# Editing a minibinder against a DUF4279 protein from Moorena

The target is a DUF4279 domain-containing protein from Moorena.

Target sequence: MALDFDLEMVTELKPQQALNILATKLALEWQQDNLKAPGILINADVEDRWEQDVTEENFGFRPTLVVGFRINPNQDYEGGLRTLIRATISLLQQTVGEAVLLFNYETVVLQRLGNKLILNEEMLEPSIISEIDQFKLTYELQVFPCSA

Starting binder sequence: MSELLRAIEEYLKSPPTPKTRRSAKKAFAHLMRLALEKMPPEVRAEKARLMREAMFAAVEDRDAEEARELLKELLS

Modelled complex:
């Protein structure tokens, strides 16, 4: 059973530009128009008006880009999660707008709102948070209520 | 509830691509949130579980019959 995470961002980056940044920074391979690594597939797209309306209702901003991550929990799960986080942080460092990383479009994994990066401590294991610390980012830890 | 079923059936008319799968999951999650807000808090966890199972059956397995059965159980 695959696990889906989606990073929604306000940015001038186009989908192909975002994927090119990730491919270069993380040395990822291409699978047609998508990126791949052990345990993870990465895609990107623009947000349409309806998709922007939903995120605005839930988080107060209108994303222009979505980067999707599909993790195979049965193939290098820990490596897939690290790639997910490295990719997310890499794009956050390349951009200044609002962003949110969601699991199944329900659970906030992390968000950047009002220039404040907040990590969901229930979704991120200490070893993953240690990985984030290596990027020397300022952040807060919180527990986010489930969307349901 | 008919909105959730309609969203599933609309997805099943489209090709299974990362874009269509993502759009379907986002739509379903949004509709699920709206539906759960109208339910008593004490039943939300169980109802949400059934709705997620229906969404997974439709989106991952493209099993319309399983998804419909799960949503029907939700209504009973």
């Amino acid at each position: 059973m695959a696990l889906d995470f989606d990073l929604e961002m306000v940015t001038e980056l186009k989908p192909q530009q975002a994927l090119n940044i990730l491919a270069t920074k993380l040395a990822l391979e291409w699978q047609q128009d998508n990126l791949k690594a052990p345990g993870i597939l990465i895609n990107a797209d623009v947000e349409d008006r309806w998709e922007q309306d939903v995120t605005e209702e839930n988080f107060g901003f209108r994303p222009t880009l979505v980067v999707g991550f599909r993790i195979n929990p049965n193939q290098d799960y820990e490596g897939g999660l690290r790639t997910l986080i490295r990719a997310t942080i890499s794009l956050l460092q390349q951009t200044v707008g609002e962003a949110v990383l969601l699991f199944n479009y329900e659970t906030v994994v992390l968000q950047r709102l009002g220039n404040k990066l907040i990590l969901n401590e229930e979704m991120l294991e200490p070893s993953i948070i240690s990985e984030i610390d290596q990027f020397k980012l300022t952040y807060e830890l919180q527990v986010f209520p489930c969307s349901a | 509830m008919s909105e959730l079923l309609r969203a599933i059936e609309e997805y099943l008319k489209s090709p299974p691509t990362p874009k269509t799968r993502r759009s379907a999951k986002k739509a379903f999650a949004h509709l699920m949130r709206l539906a759960l807000e109208k339910m008593p808090p004490e039943v939300r966890a169980e109802k949400a579980r059934l709705m997620r199972e229906a969404m997974f059956a439709a989106v991952e397995d493209r099993d319309a019959e399983e998804a419909r059965e799960l949503l029907k159980e939700l209504l009973s």

Every structure and binding outcome described here comes from computation rather than experiment.

## Round 1: Lys26 to Asp, Ala27 to Met, Ala29 to His

The predicted consequence of these edits for complex formation is a large loss. In the parent sequence, meaning the best binder so far, Lys26 on helix 2 forms salt bridges with target Glu8 and Glu47, while the alanines rest against target Trp50 and Tyr105. The variant cannot be placed reliably. An acid among those glutamates is a likely cause, though the bulkier neighbours may contribute.

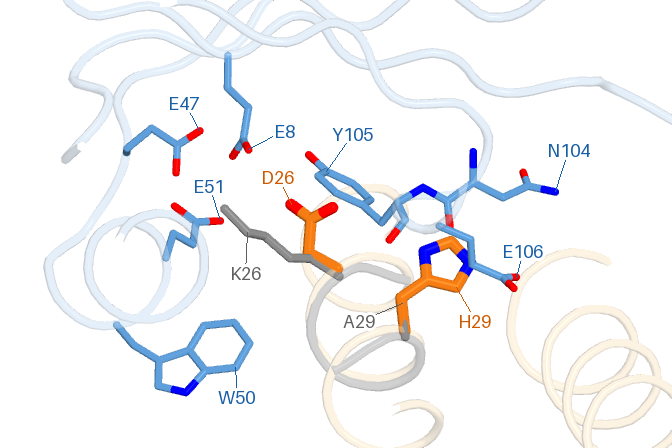
Lys26 to Asp and Ala29 to His are overlaid on the parent pose, with old side chains gray, new ones orange and target residues, including Glu8, Glu47 and Tyr105, blue. Dashes in these pictures mark polar contacts in a single prediction; the discussion ignores those that don't recur across predictions.

## Round 2: Arg21 to Lys, His30 to Asn

Next to the parent sequence, this variant is predicted to bind worse. Binder Lys21 keeps a positive charge near target Arg70 but gives up the arginine's packing, which may have offset the repulsion. Binder Asn30 meets target Val54, as the histidine does.

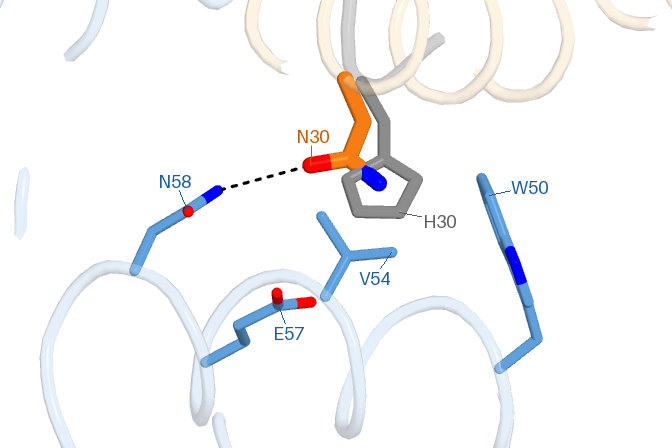
His30 to Asn is shown beside target Trp50, Val54 and Glu57.

## Round 3: Arg22 to Lys, Lys26 to Val, Phe56 to Trp

The modelled grip loosens sharply, and no dependable binding arrangement emerges. The parent's Arg22 pairs with target Asp6 and hydrogen bonds to Asn43, a combination lysine may not reproduce. Binder Val26 has no charge to offer the target's glutamates, while position 56 starts with only a glancing contact.

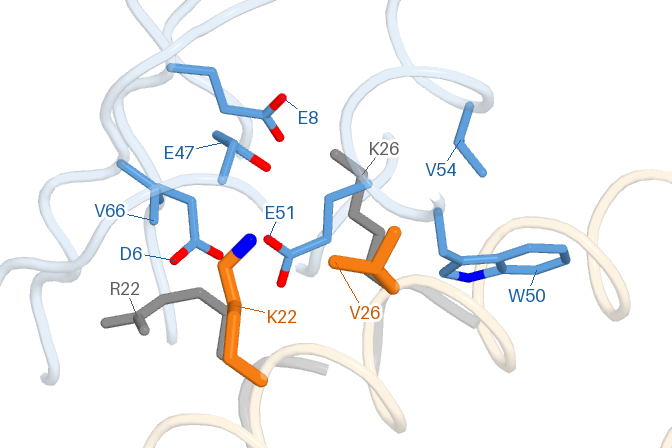
Lys26 to Val and Arg22 to Lys appear with target Asp6, Glu8 and Glu47.

## Round 4: Pro18 to Glu, Leu34 to Phe, Phe56 to Val

Together, these edits have little effect on predicted binding and are not kept. Binder position 18 largely withdraws from target Asn43, position 56 gains packing against target Met1, and position 34 still only grazes target Glu57. These small exchanges may cancel.

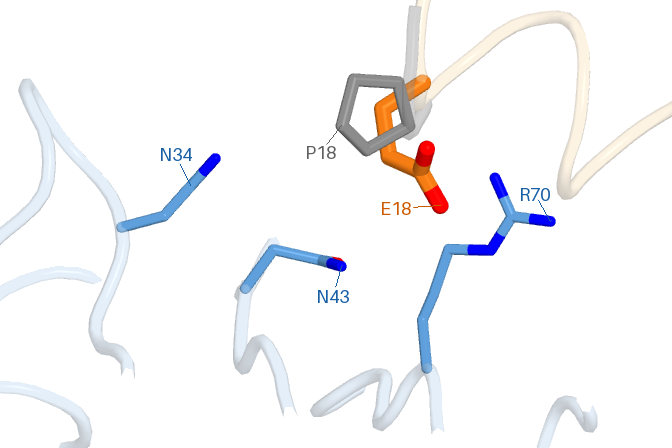
Pro18 to Glu is shown near target Asn34, Asn43 and Arg70.

## Round 5: Arg22 to Val, Leu36 to Phe

With these edits, the binder's computed hold loosens greatly, and its placement becomes uncertain. A short, nonpolar valine cannot replace the arginine's bonds to target Asp6 and Asn43. That is a plausible explanation, although enlarging binder Leu36, which lies against target Ala148, may also cost something.

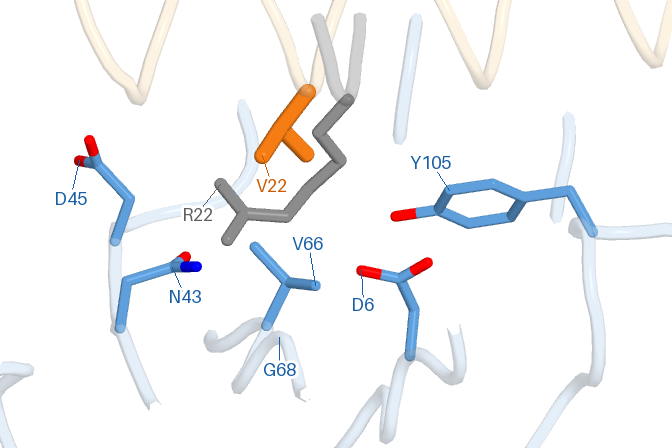
Arg22 to Val appears among target Asp6, Asn43, Val66 and Tyr105.

## Round 6: Arg22 to Ile, Glu60 to Tyr

For complex formation, the prediction is a large loss. Binder Ile22 preserves packing against target Val66 and Tyr105 but loses the salt bridge to Asp6. On helix 3, binder Tyr60 trades a salt bridge with target Arg70 for packing and a hydrogen bond to target Asp4. The remaining and added contacts apparently cannot cover the two lost pairings.

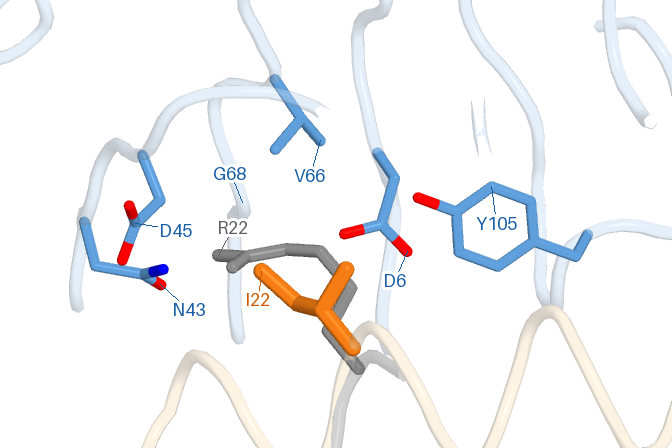
Arg22 to Ile is shown with target Asp6, Val66 and Tyr105.

## Round 7: Lys19 to Asn, Arg21 to Glu, Ala29 to Met

This variant is expected to bind less well than the parent sequence. Binder Glu21 gains a salt bridge with target Arg70, but Asn19 reduces the bridge with target Asp45 to a hydrogen bond. Binder Met29 reaches target Glu106 as binder Met32 and Arg52 lose their packing there, suggesting that it displaces existing contacts.

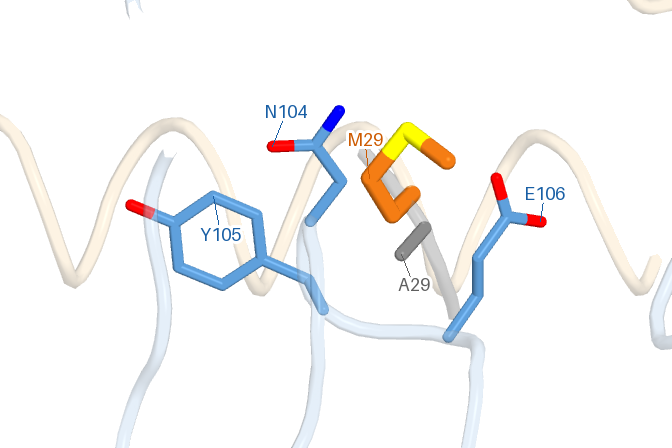
Ala29 to Met appears beside target Asn104, Tyr105 and Glu106.

## Round 8: Lys19 to His, His30 to Lys

The variant's predicted grip loosens. Binder His19 keeps only a hydrogen bond to target Asp45. Binder Lys30 leaves target Val54 to pair with Glu57, already the partner of binder Arg33, which loses its hydrogen bond to target Asn58. The new salt bridge seems insufficient compensation.

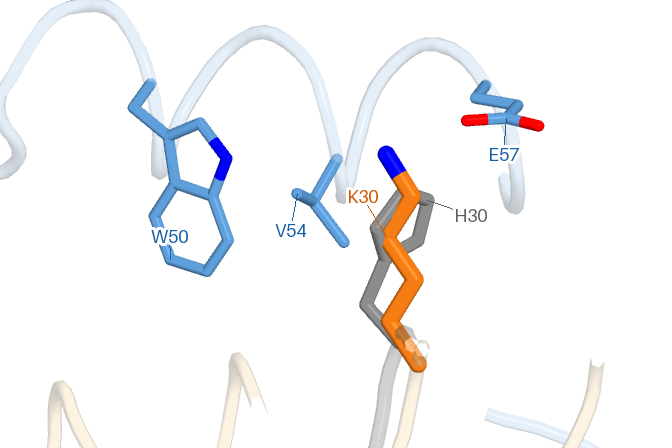
His30 to Lys is shown with target Trp50, Val54 and Glu57.

## Round 9: Ser23 to Gly, Ala27 to Tyr, Ala48 to Lys

Introduced into this binder, these edits severely impair predicted binding. The binder shifts, losing the hydrogen bond from Ser23 to target Glu51 and the contact of Ala27 with target Trp50. Glycine may destabilize the helix, and tyrosine may be too large for its site. Binder position 48 makes no lasting contact in either form.

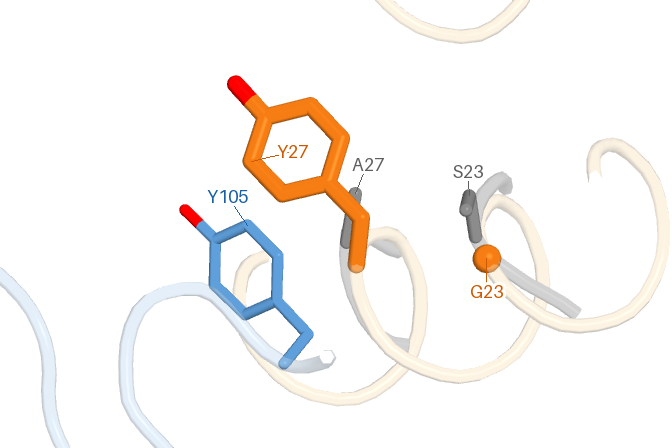
Ala27 to Tyr and Ser23 to Gly appear with target Tyr105, the old binder overlaid on the new pose.

## Round 10: Arg21 to Met, Arg52 to Gln

With this pair, the modelled hold loosens. Binder Met21 removes a like charge near target Arg70 but also loses the packing there. Binder Gln52 offers target Glu106 only a hydrogen bond in place of packing and a salt bridge. Either loss could matter.

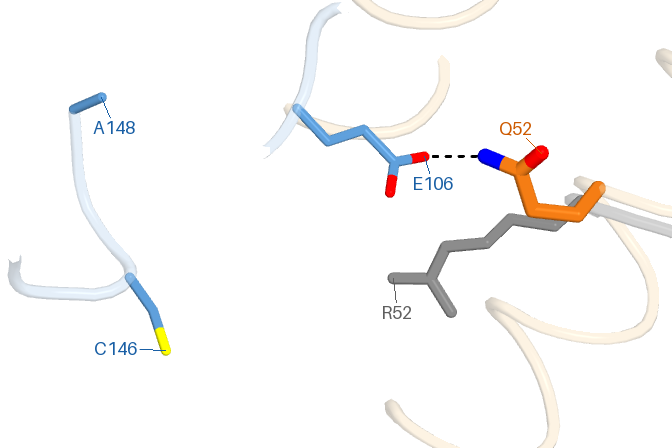
Arg52 to Gln is shown near target Glu106, Cys146 and Ala148.

## Round 11: Lys19 to Met, Lys25 to Arg, Arg52 to Leu

These edits make essentially no difference to predicted complex formation, so the parent sequence stays. Binder Met19 and Leu52 still lie against target Asp45 and Glu106, respectively, without the salt bridges. Possible compensation comes from binder Arg25, which pairs with target Asp6 as well as Asp4, and from helix 1, which now touches target Trp50.

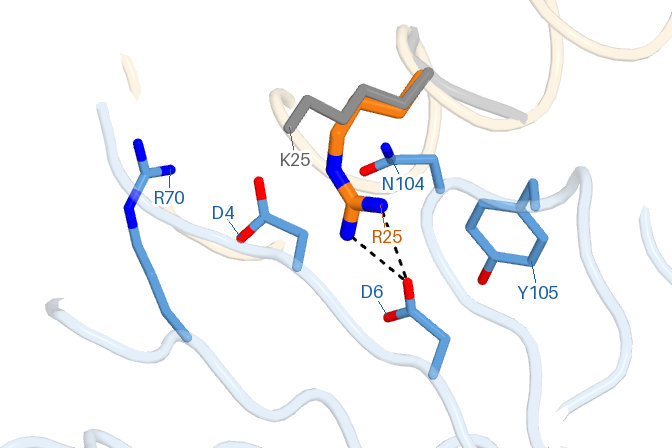
Lys25 to Arg appears with target Asp4, Asp6 and Tyr105.

## Round 12: Arg52 to Phe, Glu69 to Arg

Next to the parent sequence, this variant is predicted to bind far worse. Binder Phe52 touches target Glu106 without a salt bridge, and binder Met32 loses contact with that glutamate. Position 69, on helix 4, has no stable target partner before or after. The contacts do not explain so large a decline.

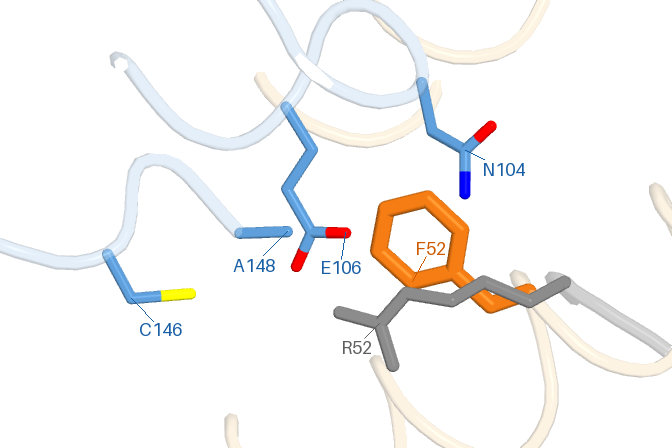
Arg52 to Phe is shown beside target Asn104, Glu106 and Ala148.

## Round 13: Lys19 to Arg, Asp61 to Glu

The computed grip neither tightens nor loosens appreciably, and the edits are set aside. Binder Arg19 keeps the salt bridge to target Asp45, adds others to Asp48 and Glu51, and bonds to the target's Val46 backbone. Binder position 61 remains unengaged. The cost of stripping water from charged groups may offset the new pairings.

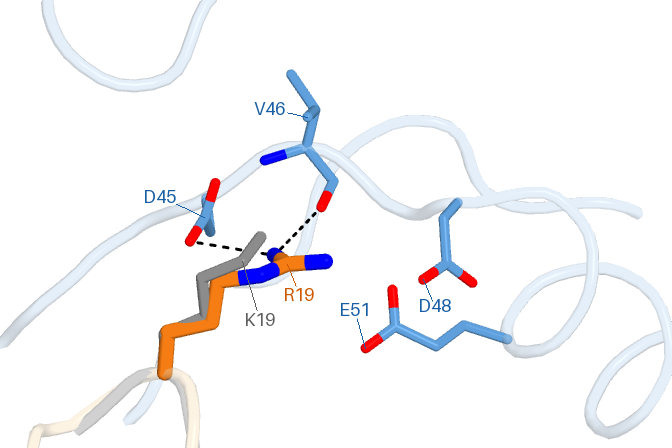
Lys19 to Arg appears with target Asp45, Val46, Asp48 and Glu51.

## Round 14: Arg22 to Gln, Ser23 to Arg

Together, these edits improve predicted binding, and both enter the parent sequence. Binder Gln22 replaces the salt bridge to target Asp6 with a hydrogen bond and keeps the contacts with target Asn43, Val66 and Tyr105, so a charge here appears dispensable. Binder Arg23 exchanges the serine's hydrogen bond to target Glu51 for packing and a salt bridge with target Asp48. Binder Lys19 now pairs with that glutamate. Moving the positive charge along by one residue may suit this acidic patch, but neither edit is tested alone.

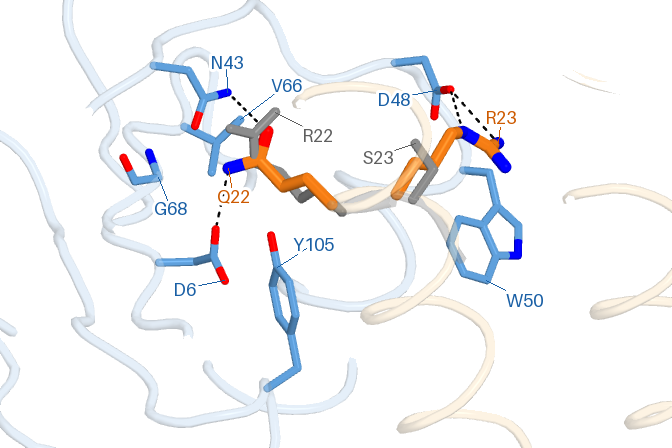
Arg22 to Gln and Ser23 to Arg are shown with target Asp6, Asn43, Asp48 and Trp50.

## Round 15: Pro18 to Asn, Gln22 to Lys, Ala27 to Leu

With these edits, the predicted hold loosens relative to the new parent sequence. Binder Lys22 pairs with target Asp45 and leaves Asp6 and Val66. Binder Asn18 adds a hydrogen bond to target Asn34, and Leu27 maintains contact with target Trp50, so the redirected side chain at position 22 is the likeliest cause.

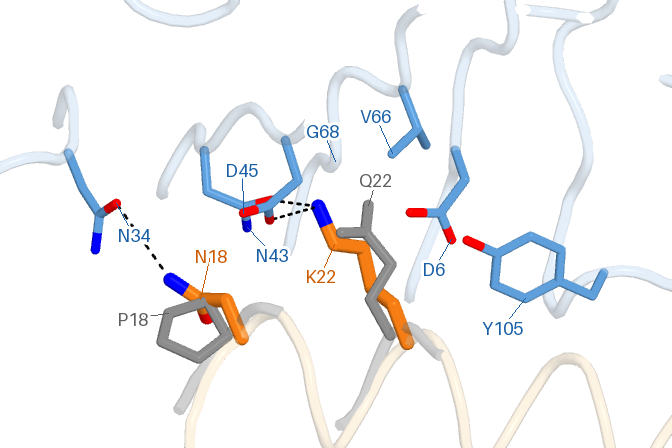
Gln22 to Lys and Pro18 to Asn appear with target Asp6, Asn34, Asn43 and Asp45.

## Round 16: Glu3 to Asp, Arg52 to Phe

The expected effect on complex formation is negligible, and neither edit is retained. Binder Phe52 again replaces the salt bridge to target Glu106 with packing, while binder Asp3, Leu4 and Ala7 settle against target Trp50. Compared with round 12, this suggests that the cost of Phe52 depends on the rest of the sequence.

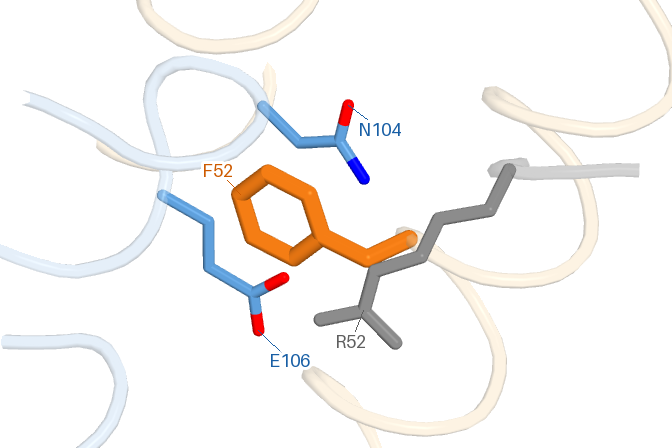
Arg52 to Phe is shown with target Asn104 and Glu106.

## Round 17: Pro18 to Ala, Lys19 to His, Ala27 to Ile

Against the parent sequence, this variant is modelled as binding worse. Binder Ala18 and Ile27 keep the original packing partners. Binder His19, however, loses the bond to the target's Val46 backbone and reduces the salt bridge with target Glu51 to a hydrogen bond. Histidine, shorter and mostly neutral, probably fits this patch less well, and binder Gln22 also loses packing.

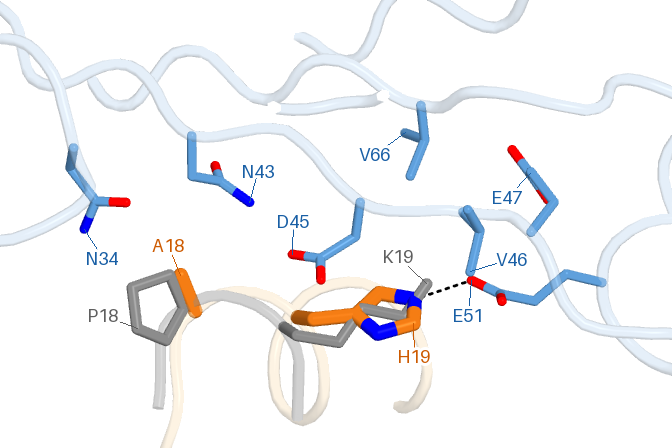
Lys19 to His and Pro18 to Ala appear near target Asn43, Asp45, Val46 and Glu51.

## Round 18: Lys19 to Arg, Lys25 to Met, Ala57 to Ile

The predicted grip tightens, and all three edits are carried forward. Binder Arg19 adds salt bridges with target Asp45 and Asp48 to the lysine's contacts. Binder Met25 leans on target Tyr105 and removes a positive charge near target Arg70, while binder Arg21 takes over the pairing with target Asp4. Binder position 57 makes no persistent contact either way. Since Arg19 brings no net gain in round 13, the other edits or the changed parent sequence may be important.

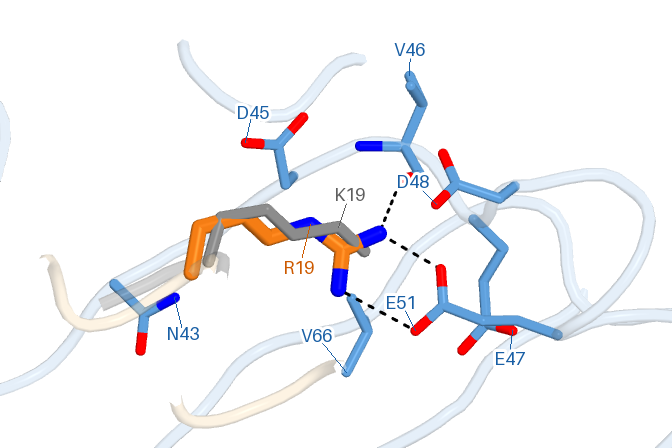
Lys19 to Arg is shown among target Asp45, Val46, Asp48 and Glu51.

## Round 19: Arg19 to Val, Gln22 to Thr, Phe56 to Val

In this binder, these edits greatly impair predicted binding and are dropped. Binder Val19 retains only packing against target Asp45, Thr22 touches target Tyr105 instead of Asp6 and Val66, and Val56 loses target Met1. New salt bridges from binder Arg23 apparently cannot make up for the shortened side chains.

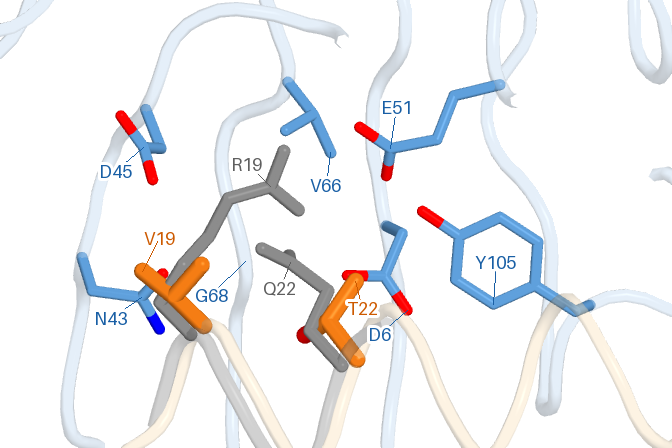
Arg19 to Val and Gln22 to Thr appear with target Asp6, Asp45, Glu51 and Tyr105.

## What the target asks of a binder

The best design comes from round 18 and is predicted to bind far better than the start. It carries Lys19 to Arg, Arg22 to Gln, Ser23 to Arg, Lys25 to Met and Ala57 to Ile.

Final binder sequence: MSELLRAIEEYLKSPPTPRTRQRAMKAFAHLMRLALEKMPPEVRAEKARLMREAMFIAVEDRDAEEARELLKELLS

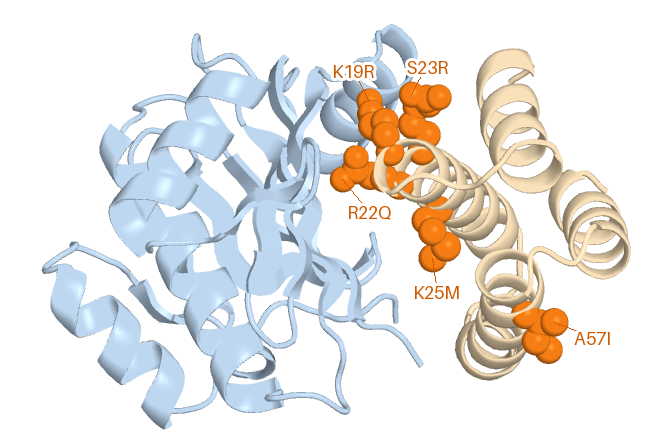
The final complex shows the target in pale blue and the binder in pale orange, with side chains that differ from the start as orange spheres.

The predictions favor long, positive side chains along binder helix 2, facing the target's acids. Binder Arg19 serves target Asp45, Asp48 and Glu51, with binder Arg23 sharing Asp48. Binder Lys26 bridges target Glu8 and Glu47, and binder Arg33, never edited, pairs with target Glu57. Position 22 appears to need a polar side chain that reaches target Asp6 while covering Val66, as glutamine and arginine do. At position 25, near target Arg70, neutral methionine is well accommodated against target Tyr105.

Around this core, the favored design keeps Arg21 at target Asp4, Ala27 against target Trp50 and His30 against target Val54. The salt bridge from binder Arg52 to target Glu106 seems replaceable when other contacts compensate.

Because the edits come in groups, these preferences remain inferences. Within that limit, the predictions argue against replacing binder Lys26 with an acidic or small nonpolar residue, placing lysine or a beta-branched residue at 22, shortening position 19 to histidine, asparagine or valine, and combining glycine at 23 with tyrosine at 27.